# A minibinder for a bacterial ATP-dependent endonuclease

The target was an ATP-dependent endonuclease from Gammaproteobacteria, possibly a single domain of the full protein.

Target sequence: MLRFNPYICESFYADEVLLIEGPTEEIICRAYLQELPSSKNIFVLNCGTVNNIPFYQKIFSQFNIKYHIICDTDKARIISLDENGNPSFDSGIQKKISEQYKEDIIKMNGCIGLFRVHNITFEPAHQDDSIPEHLRFVDCGDRSKPFNANMYWKMVLKPNMADCEINKVPIIRYLQEILAH

Starting binder sequence: MKMTYEEELKEVEEILEERKESTKRLKEKGLLSKKQAKTADDFIEDLEEIVEELEEKVKKEKQ

Predicted structure:
Amino acid sequence: MLRFNPYICESFYADEVLLIEGPTEEIICRAYLQELPSSKNIFVLNCGTVNNIPFYQKIFSQFNIKYHIICDTDKARIISLDENGNPSFDSGIQKKISEQYKEDIIKMNGCIGLFRVHNITFEPAHQDDSIPEHLRFVDCGDRSKPFNANMYWKMVLKPNMADCEINKVPIIRYLQEILAH
Amino acid sequence: MKMTYEEELKEVEEILEERKESTKRLKEKGLLSKKQAKTADDFIEDLEEIVEELEEKVKKEKQ
């Protein structure tokens, strides 16, 4: 059953919308955006409770509202079925990658902003060795995702916002790109 | 300015290589469950299919 998310009305008062899934991105993206003065107001919409990202894409595209997406790999993949129930690349992951691929072009043509996909999920993507060790996510395995996200922001990201390598942290890089978009 | 198929191919190839390298590093560190590793490999395979389609479009465009 499709229902309006009660926070969708707030999305219409923002300059742009950032579509995410789950409490980790919600905590970190909102905290980051609150710390920086910005020429635009971005509303972070958590799509992971009632409806999925494609539903909100349709709504915001219909209303000519610019939106960005940060999601997990499994959400970026769509099991594409044709009208006979067989897999098809025309409407599945190929379409999603093509839309991501169009991100740099979309600046000229439309409402969709940036589309960024974690390598699998937030946690492994932020534990990658390409990230300087002092900026990596540490998963406290006996703690909740909101707890770990809050600790990552408060103990690692916020204190290092001026670090010259902070843009090597994927979620920070994506947010910097979104703010510049 | 609209990207050519050749430019699109180059960008997707860069995304594919970045994904292969990152997935390899994460597997070597033991940071992916069996399910996560399968998802990562499937996504790489999807990207490879997109590269093949773009390669055919570039070939047709030059002929």

The site centred on the target stretch from V117 to D129, which offered polar N119, nonpolar I120 and P124, and acidic D128 and D129. Target T73 and R77 lay alongside. The 63-residue binder met this surface with two helices and their connecting loop.

All structures and outcomes were computed rather than measured, with effects on binding inferred from the interfaces of predicted complexes. Each design was made by mutating the current lead, the best binder up to that point.

## 1. R25S and F43M

R25S with F43M was predicted to weaken binding greatly. In the starting binder, R25 on helix 1 formed a salt bridge with target D128, while F43 on helix 2 lay against target T73 and R77. The mutant could not be placed reliably. Losing the charge, the aromatic ring or both may have been responsible.

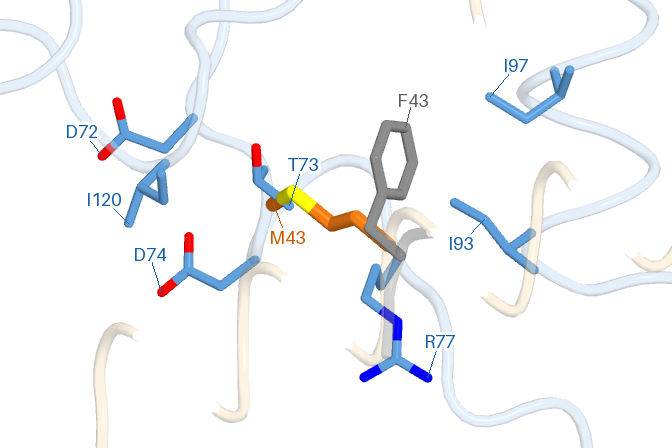
F43M, overlaid on the earlier pose near target T73 and R77, with the old side chain gray, the new one orange and target residues blue. The close-ups each come from a single predicted structure, whose polar contacts are dashed; the text follows the consensus of the predictions, so the two can differ.

## 2. M3K and E28A

With M3K and E28A, the modelled interaction became much stronger. Neither original residue had a steady target contact. Afterwards K3 only grazed target M108, and A28 remained uninvolved, but the pose shifted and binder L26 gained packing against target N119. These small changes did not readily explain so large a gain. Both mutations were carried forward in the current lead.

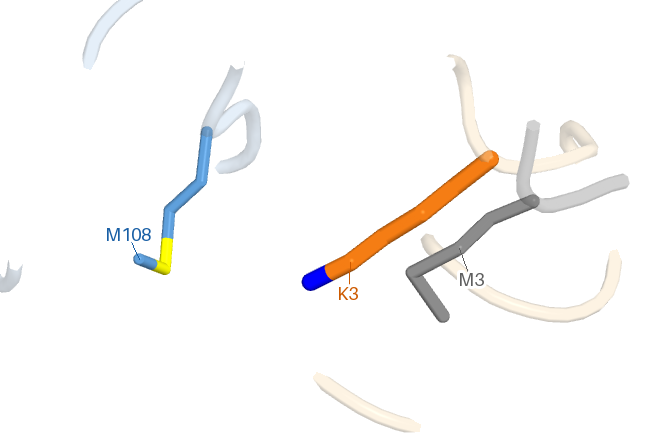
M3K beside target M108, with the old binder overlaid on the new pose.

## 3. R19A and T39S

The calculation strongly disfavored R19A with T39S. From helix 1, R19 had hydrogen-bonded to target T73 and N119 and to the backbone of target V117 and H118. T39 on helix 2 had rested against target T73 and D74. No dependable pose emerged, plausibly because alanine cannot replace arginine's hydrogen bonds, although the methyl group lost at position 39 may also have mattered.

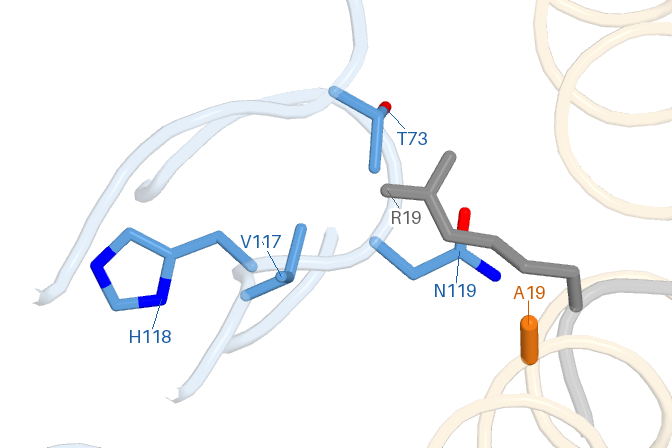
R19A with target T73, V117, H118 and N119.

## 4. E8D and R19S

A large loss of binding was predicted for E8D with R19S. E8 had only brushed target I106 and K107, so the loss of the R19 network seemed the likelier reason that no convincing complex formed. Serine can hydrogen-bond, but it lacks arginine's reach and broad array of donors.

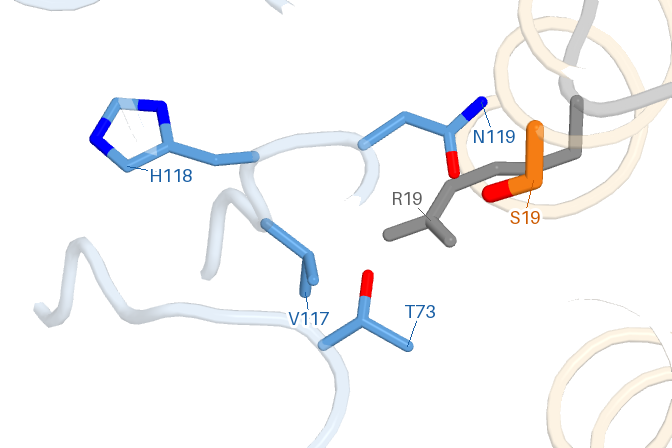
R19S with target T73, V117, H118 and N119.

## 5. T23Q and A40F

T23Q and A40F together made the modelled interaction much weaker. T23 on helix 1 had hydrogen-bonded to target N119, and A40 on helix 2 had sat against target I120. Larger side chains may have crowded these close approaches, but the mutant's placement was too uncertain to show this.

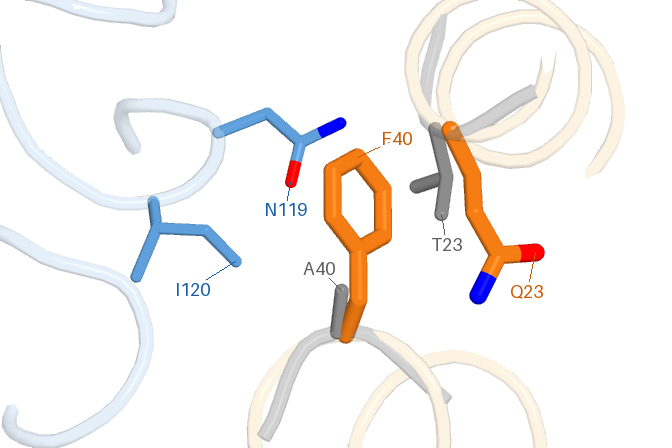
A40F and T23Q, overlaid on the earlier pose beside target N119 and I120.

## 6. Q36F and L54F

Q36F with L54F was predicted to weaken binding. Both lay on helix 2. F36 still touched target I120, as glutamine had, but F54 lost leucine's contact with target I106. In the shifted pose, binder L32 parted from target P124 and binder T39 from target D74, so the added aromatic bulk apparently brought no better fit.

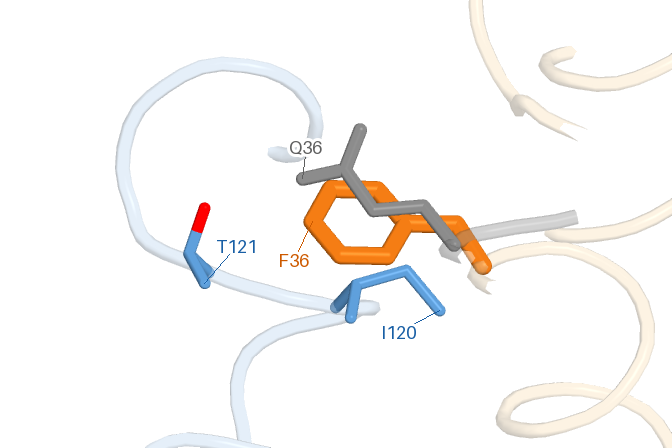
Q36F with target I120 and T121.

## 7. K3E and R25K

The pairing of K3E and R25K was strongly disfavored by the calculation. E3 lost the glancing contact with target M108, and K25 lay against target D129 instead of forming a salt bridge with target D128. As the binder moved, its R19 and T23 lost hydrogen bonds to target N119, and R19 also let go of the target H118 backbone. New contacts from binder Q36 to target T121 and P124 did not compensate. Positive charge alone may be insufficient at position 25, though K3E could have shared the blame.

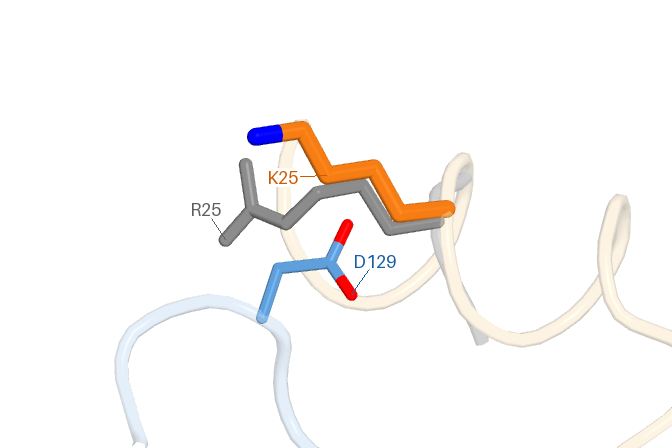
R25K near target D129, with the old binder overlaid on the new pose.

## 8. E8W and A40I

Predicted binding fell sharply with E8W and A40I. E8 had been marginal to the interface, whereas A40 had directly faced target I120. No reliable pose was found. As in design 5, the result suggested limited room at position 40, although neither design changed that position alone.

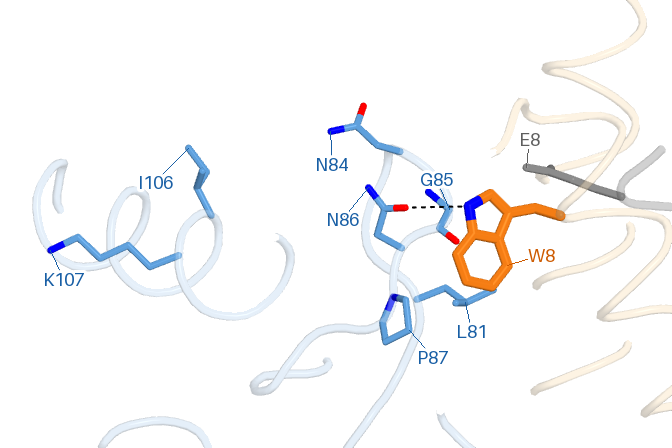
E8W with target residues including P87, I106 and K107.

## 9. E8K and R25I

E8K with R25I left the modelled interaction far weaker. Isoleucine could not reproduce the salt bridge from R25 to target D128, and lysine reversed the charge beside target I106 and K107. Either change could have contributed, and the complex was too uncertain for new contacts to be assigned.

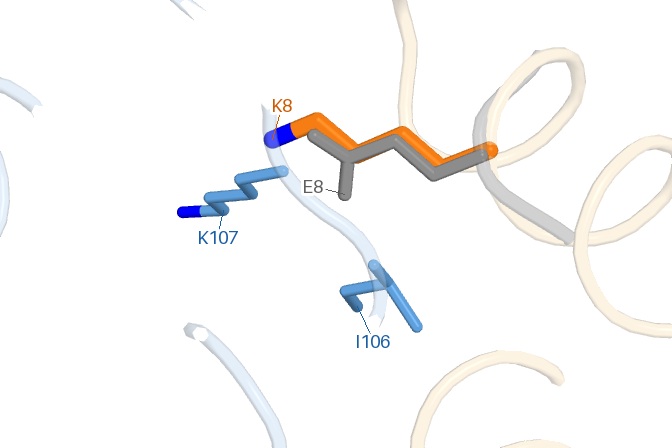
E8K, overlaid on the earlier pose near target I106 and K107.

## 10. L26K and E55K

The calculation heavily disfavored L26K with E55K. L26 on helix 1 had nestled among target N119, P124 and D128. Lysine kept the proline contact and gained a salt bridge to the aspartate, but the pose shifted, and binder R19 and T23 lost the same hydrogen bonds as in design 7. Position 55 had no steady contact in either form. The new ion pair apparently came at the expense of the neighbouring polar network.

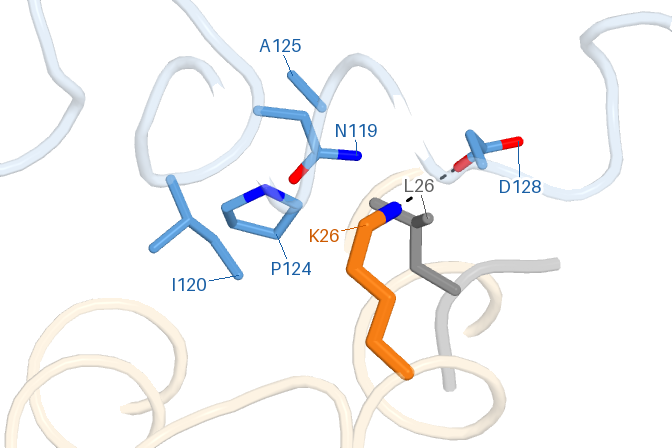
L26K with target N119, I120, P124, A125 and D128.

## 11. E8W and T23E

E8W combined with T23E was predicted to weaken binding severely. The hydroxyl of T23 had hydrogen-bonded to target N119, and glutamate put a longer, charged group in its place. The binder could not be positioned with confidence. Because E8W also appeared in design 8, tryptophan at the interface edge remained a possible cause in both.

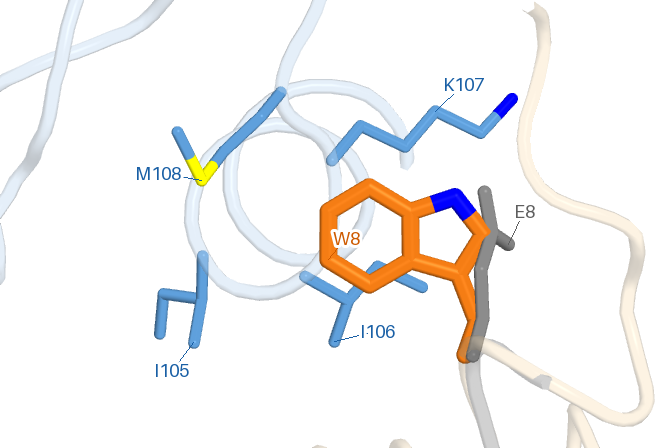
E8W, overlaid on the earlier pose beside target I105, I106, K107 and M108.

## 12. L26M and E49L

The modelled interaction weakened with L26M and E49L. M26 still touched target N119 and D128 but exchanged target P124 for A125, while L49 lost a faint contact with target K102. The accompanying shift cost binder S22 its hydrogen bond to target D128, and binder T39 its contact with target D74. Leucine's branched shape may have suited position 26 better than flexible methionine.

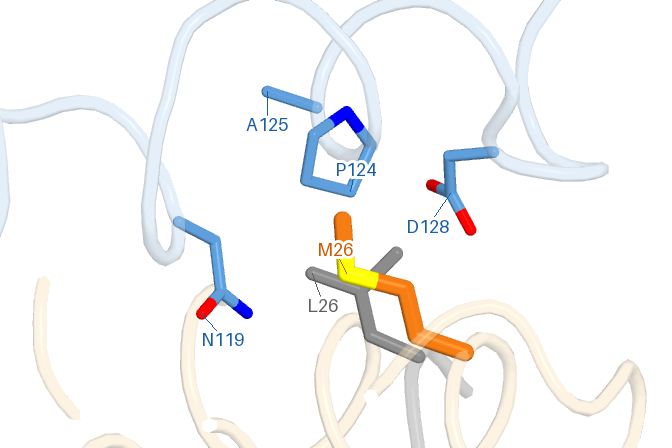
L26M with target N119, P124, A125 and D128.

## 13. V12I and L32F

V12I with L32F was predicted to strengthen binding. Position 12 made no steady target contact before or after. In the loop, F32 covered target I120 and P124 as leucine had. The pose adjusted so that binder L31 reached target P124, binder F43 reached target V117, and binder T39 moved from target T73 and D74 to I120. The broader ring plausibly improved nonpolar packing, though I12 may have helped indirectly. This design became the current lead.

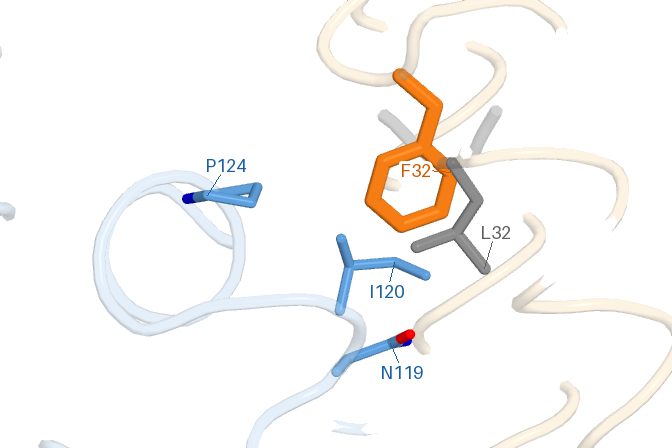
L32F with target N119, I120 and P124.

## 14. K29E and E49W

With K29E and E49W, the modelled interaction became far weaker. K29, at the end of helix 1, had formed a salt bridge with target D129 and a hydrogen bond to the target Q127 backbone, despite lying near positive target R136. E29 hydrogen-bonded to the target D129 backbone but brought negative charge close to target D128 and D129, making repulsion a likely cause. W49 gained contact with target K102, while binder E18 lost a salt bridge to target R173 and binder L31 left target P124.

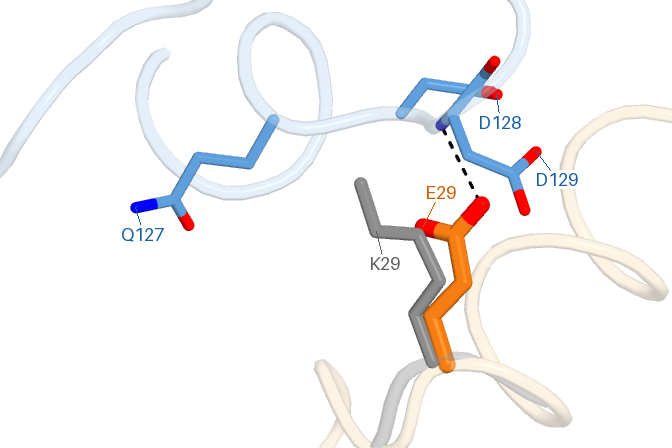
K29E near target Q127, D128 and D129, with the old binder overlaid on the new pose.

## 15. E49L and K57Q

E49L and K57Q left predicted binding essentially unchanged. Neither helix 2 position engaged the target steadily before or after, and the current lead was retained. This tolerance pointed to L26M as the likelier liability in design 12, although that design came from an earlier lead.

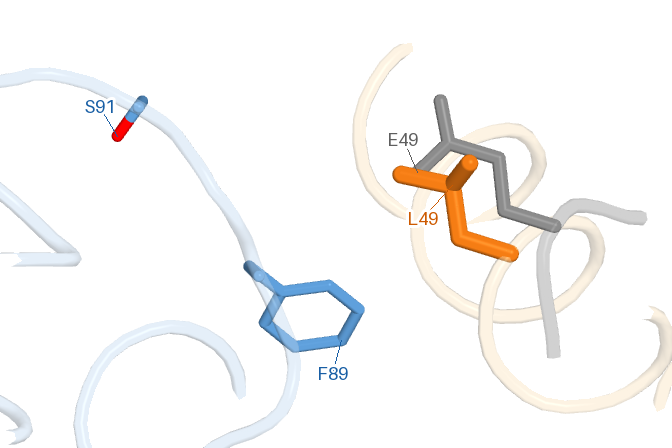
E49L with target F89 and S91.

## 16. K29Y and E49R

K29Y with E49R was strongly disfavored by the calculation. The binder adopted a different pose, with Y29 against target I27, P146 and N150 in place of lysine's partners, target Q127 and D129. Position 49 still had no steady contact. Together with design 14, this suggested that lysine's pairing with the acidic patch helped orient the binder.

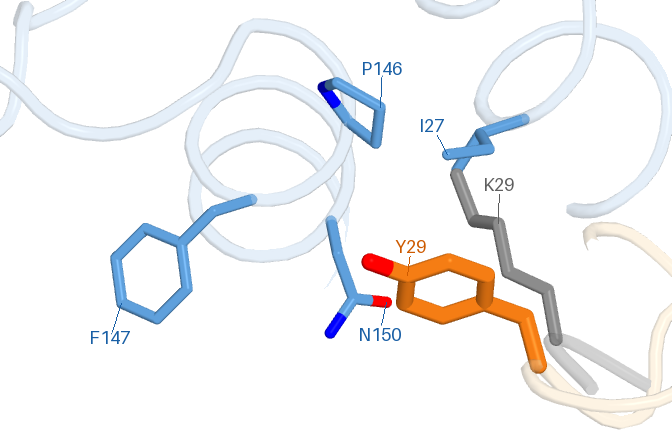
K29Y near target I27, P146, F147 and N150, with the old binder overlaid on the new pose.

## 17. S22N and D46E

Much weaker binding was predicted for S22N with D46E. On helix 1, N22 retained serine's hydrogen bonds to target N119 and D128. On helix 2, E46 lost the salt bridge that aspartate had made with target R77. Side-chain length may therefore have mattered at position 46, although the larger N22 could also have driven the shift in pose.

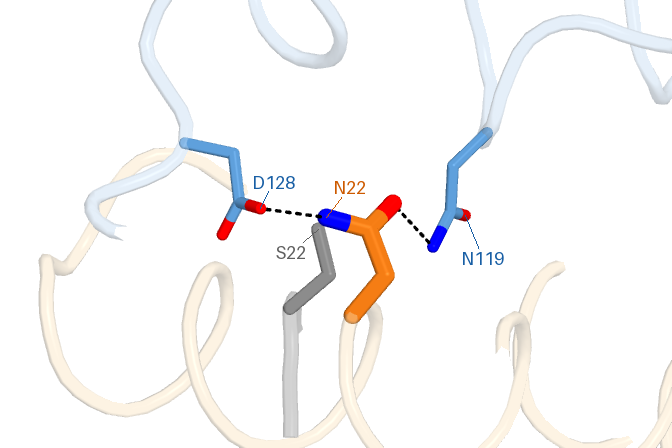
S22N with target N119 and D128.

## 18. L26I and F32Y

L26I and F32Y greatly weakened the modelled interaction. I26 stayed against target N119, P124 and D128. Y32 still covered target I120 and P124 and added hydrogen bonds to target N119, including its backbone. The pose shifted, but the contacts did not explain the loss. Altered branching and the cost of stripping water from a hydroxyl were both possible causes.

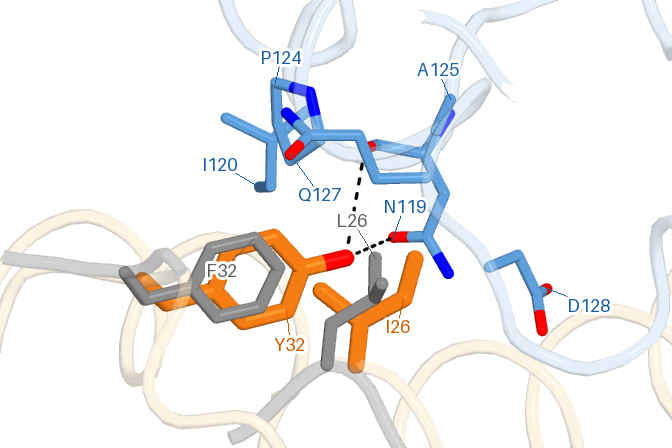
L26I and F32Y with target residues including N119, I120, P124 and D128.

## What the target wants from a binder

Design 13 was the best overall, carrying M3K, V12I, E28A and L32F. Its interface was modelled with confidence, and it was predicted to bind much more strongly than the starting binder.

Final binder sequence: MKKTYEEELKEIEEILEERKESTKRLKAKGLFSKKQAKTADDFIEDLEEIVEELEEKVKKEKQ

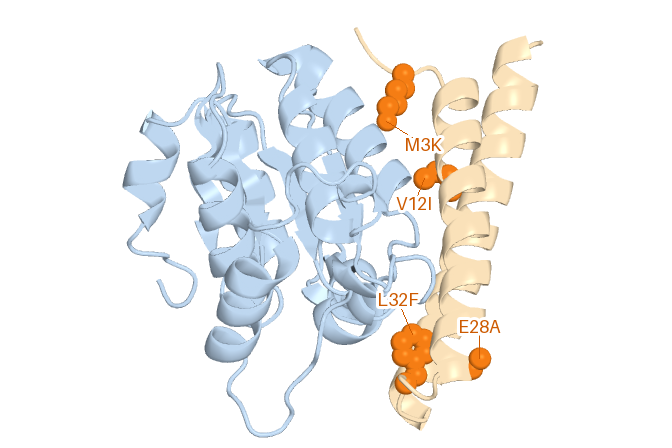
The final complex, with the target pale blue, the binder pale orange and side chains that differ from the start as orange spheres.

On helix 1, the predictions favored a long hydrogen-bond donor, R19, reaching target T73 and the backbone of target V117 and H118, with small hydroxyl residues, S22 and T23, beside target N119. They also favored complementary charges: binder R25 and K29 facing target D128 and D129, and binder E18 and D46 facing target R173 and R77.

Around target I120 and P124, the favored binder supplied nonpolar L26, L31 and F32, supported by Q36, T39 and a small A40. Its aromatic F43 covered target T73, R77 and V117. Binder positions 49 and 57 tolerated leucine and glutamine.

Since mutations came in pairs, rules for single positions remained inferences. The predictions argued against shortening R19, replacing R25 or K29, enlarging T23 or A40, and changing the shape of L26. They favored preserving the existing fit, as designs that gained a salt bridge or hydrogen bond could still fare much worse.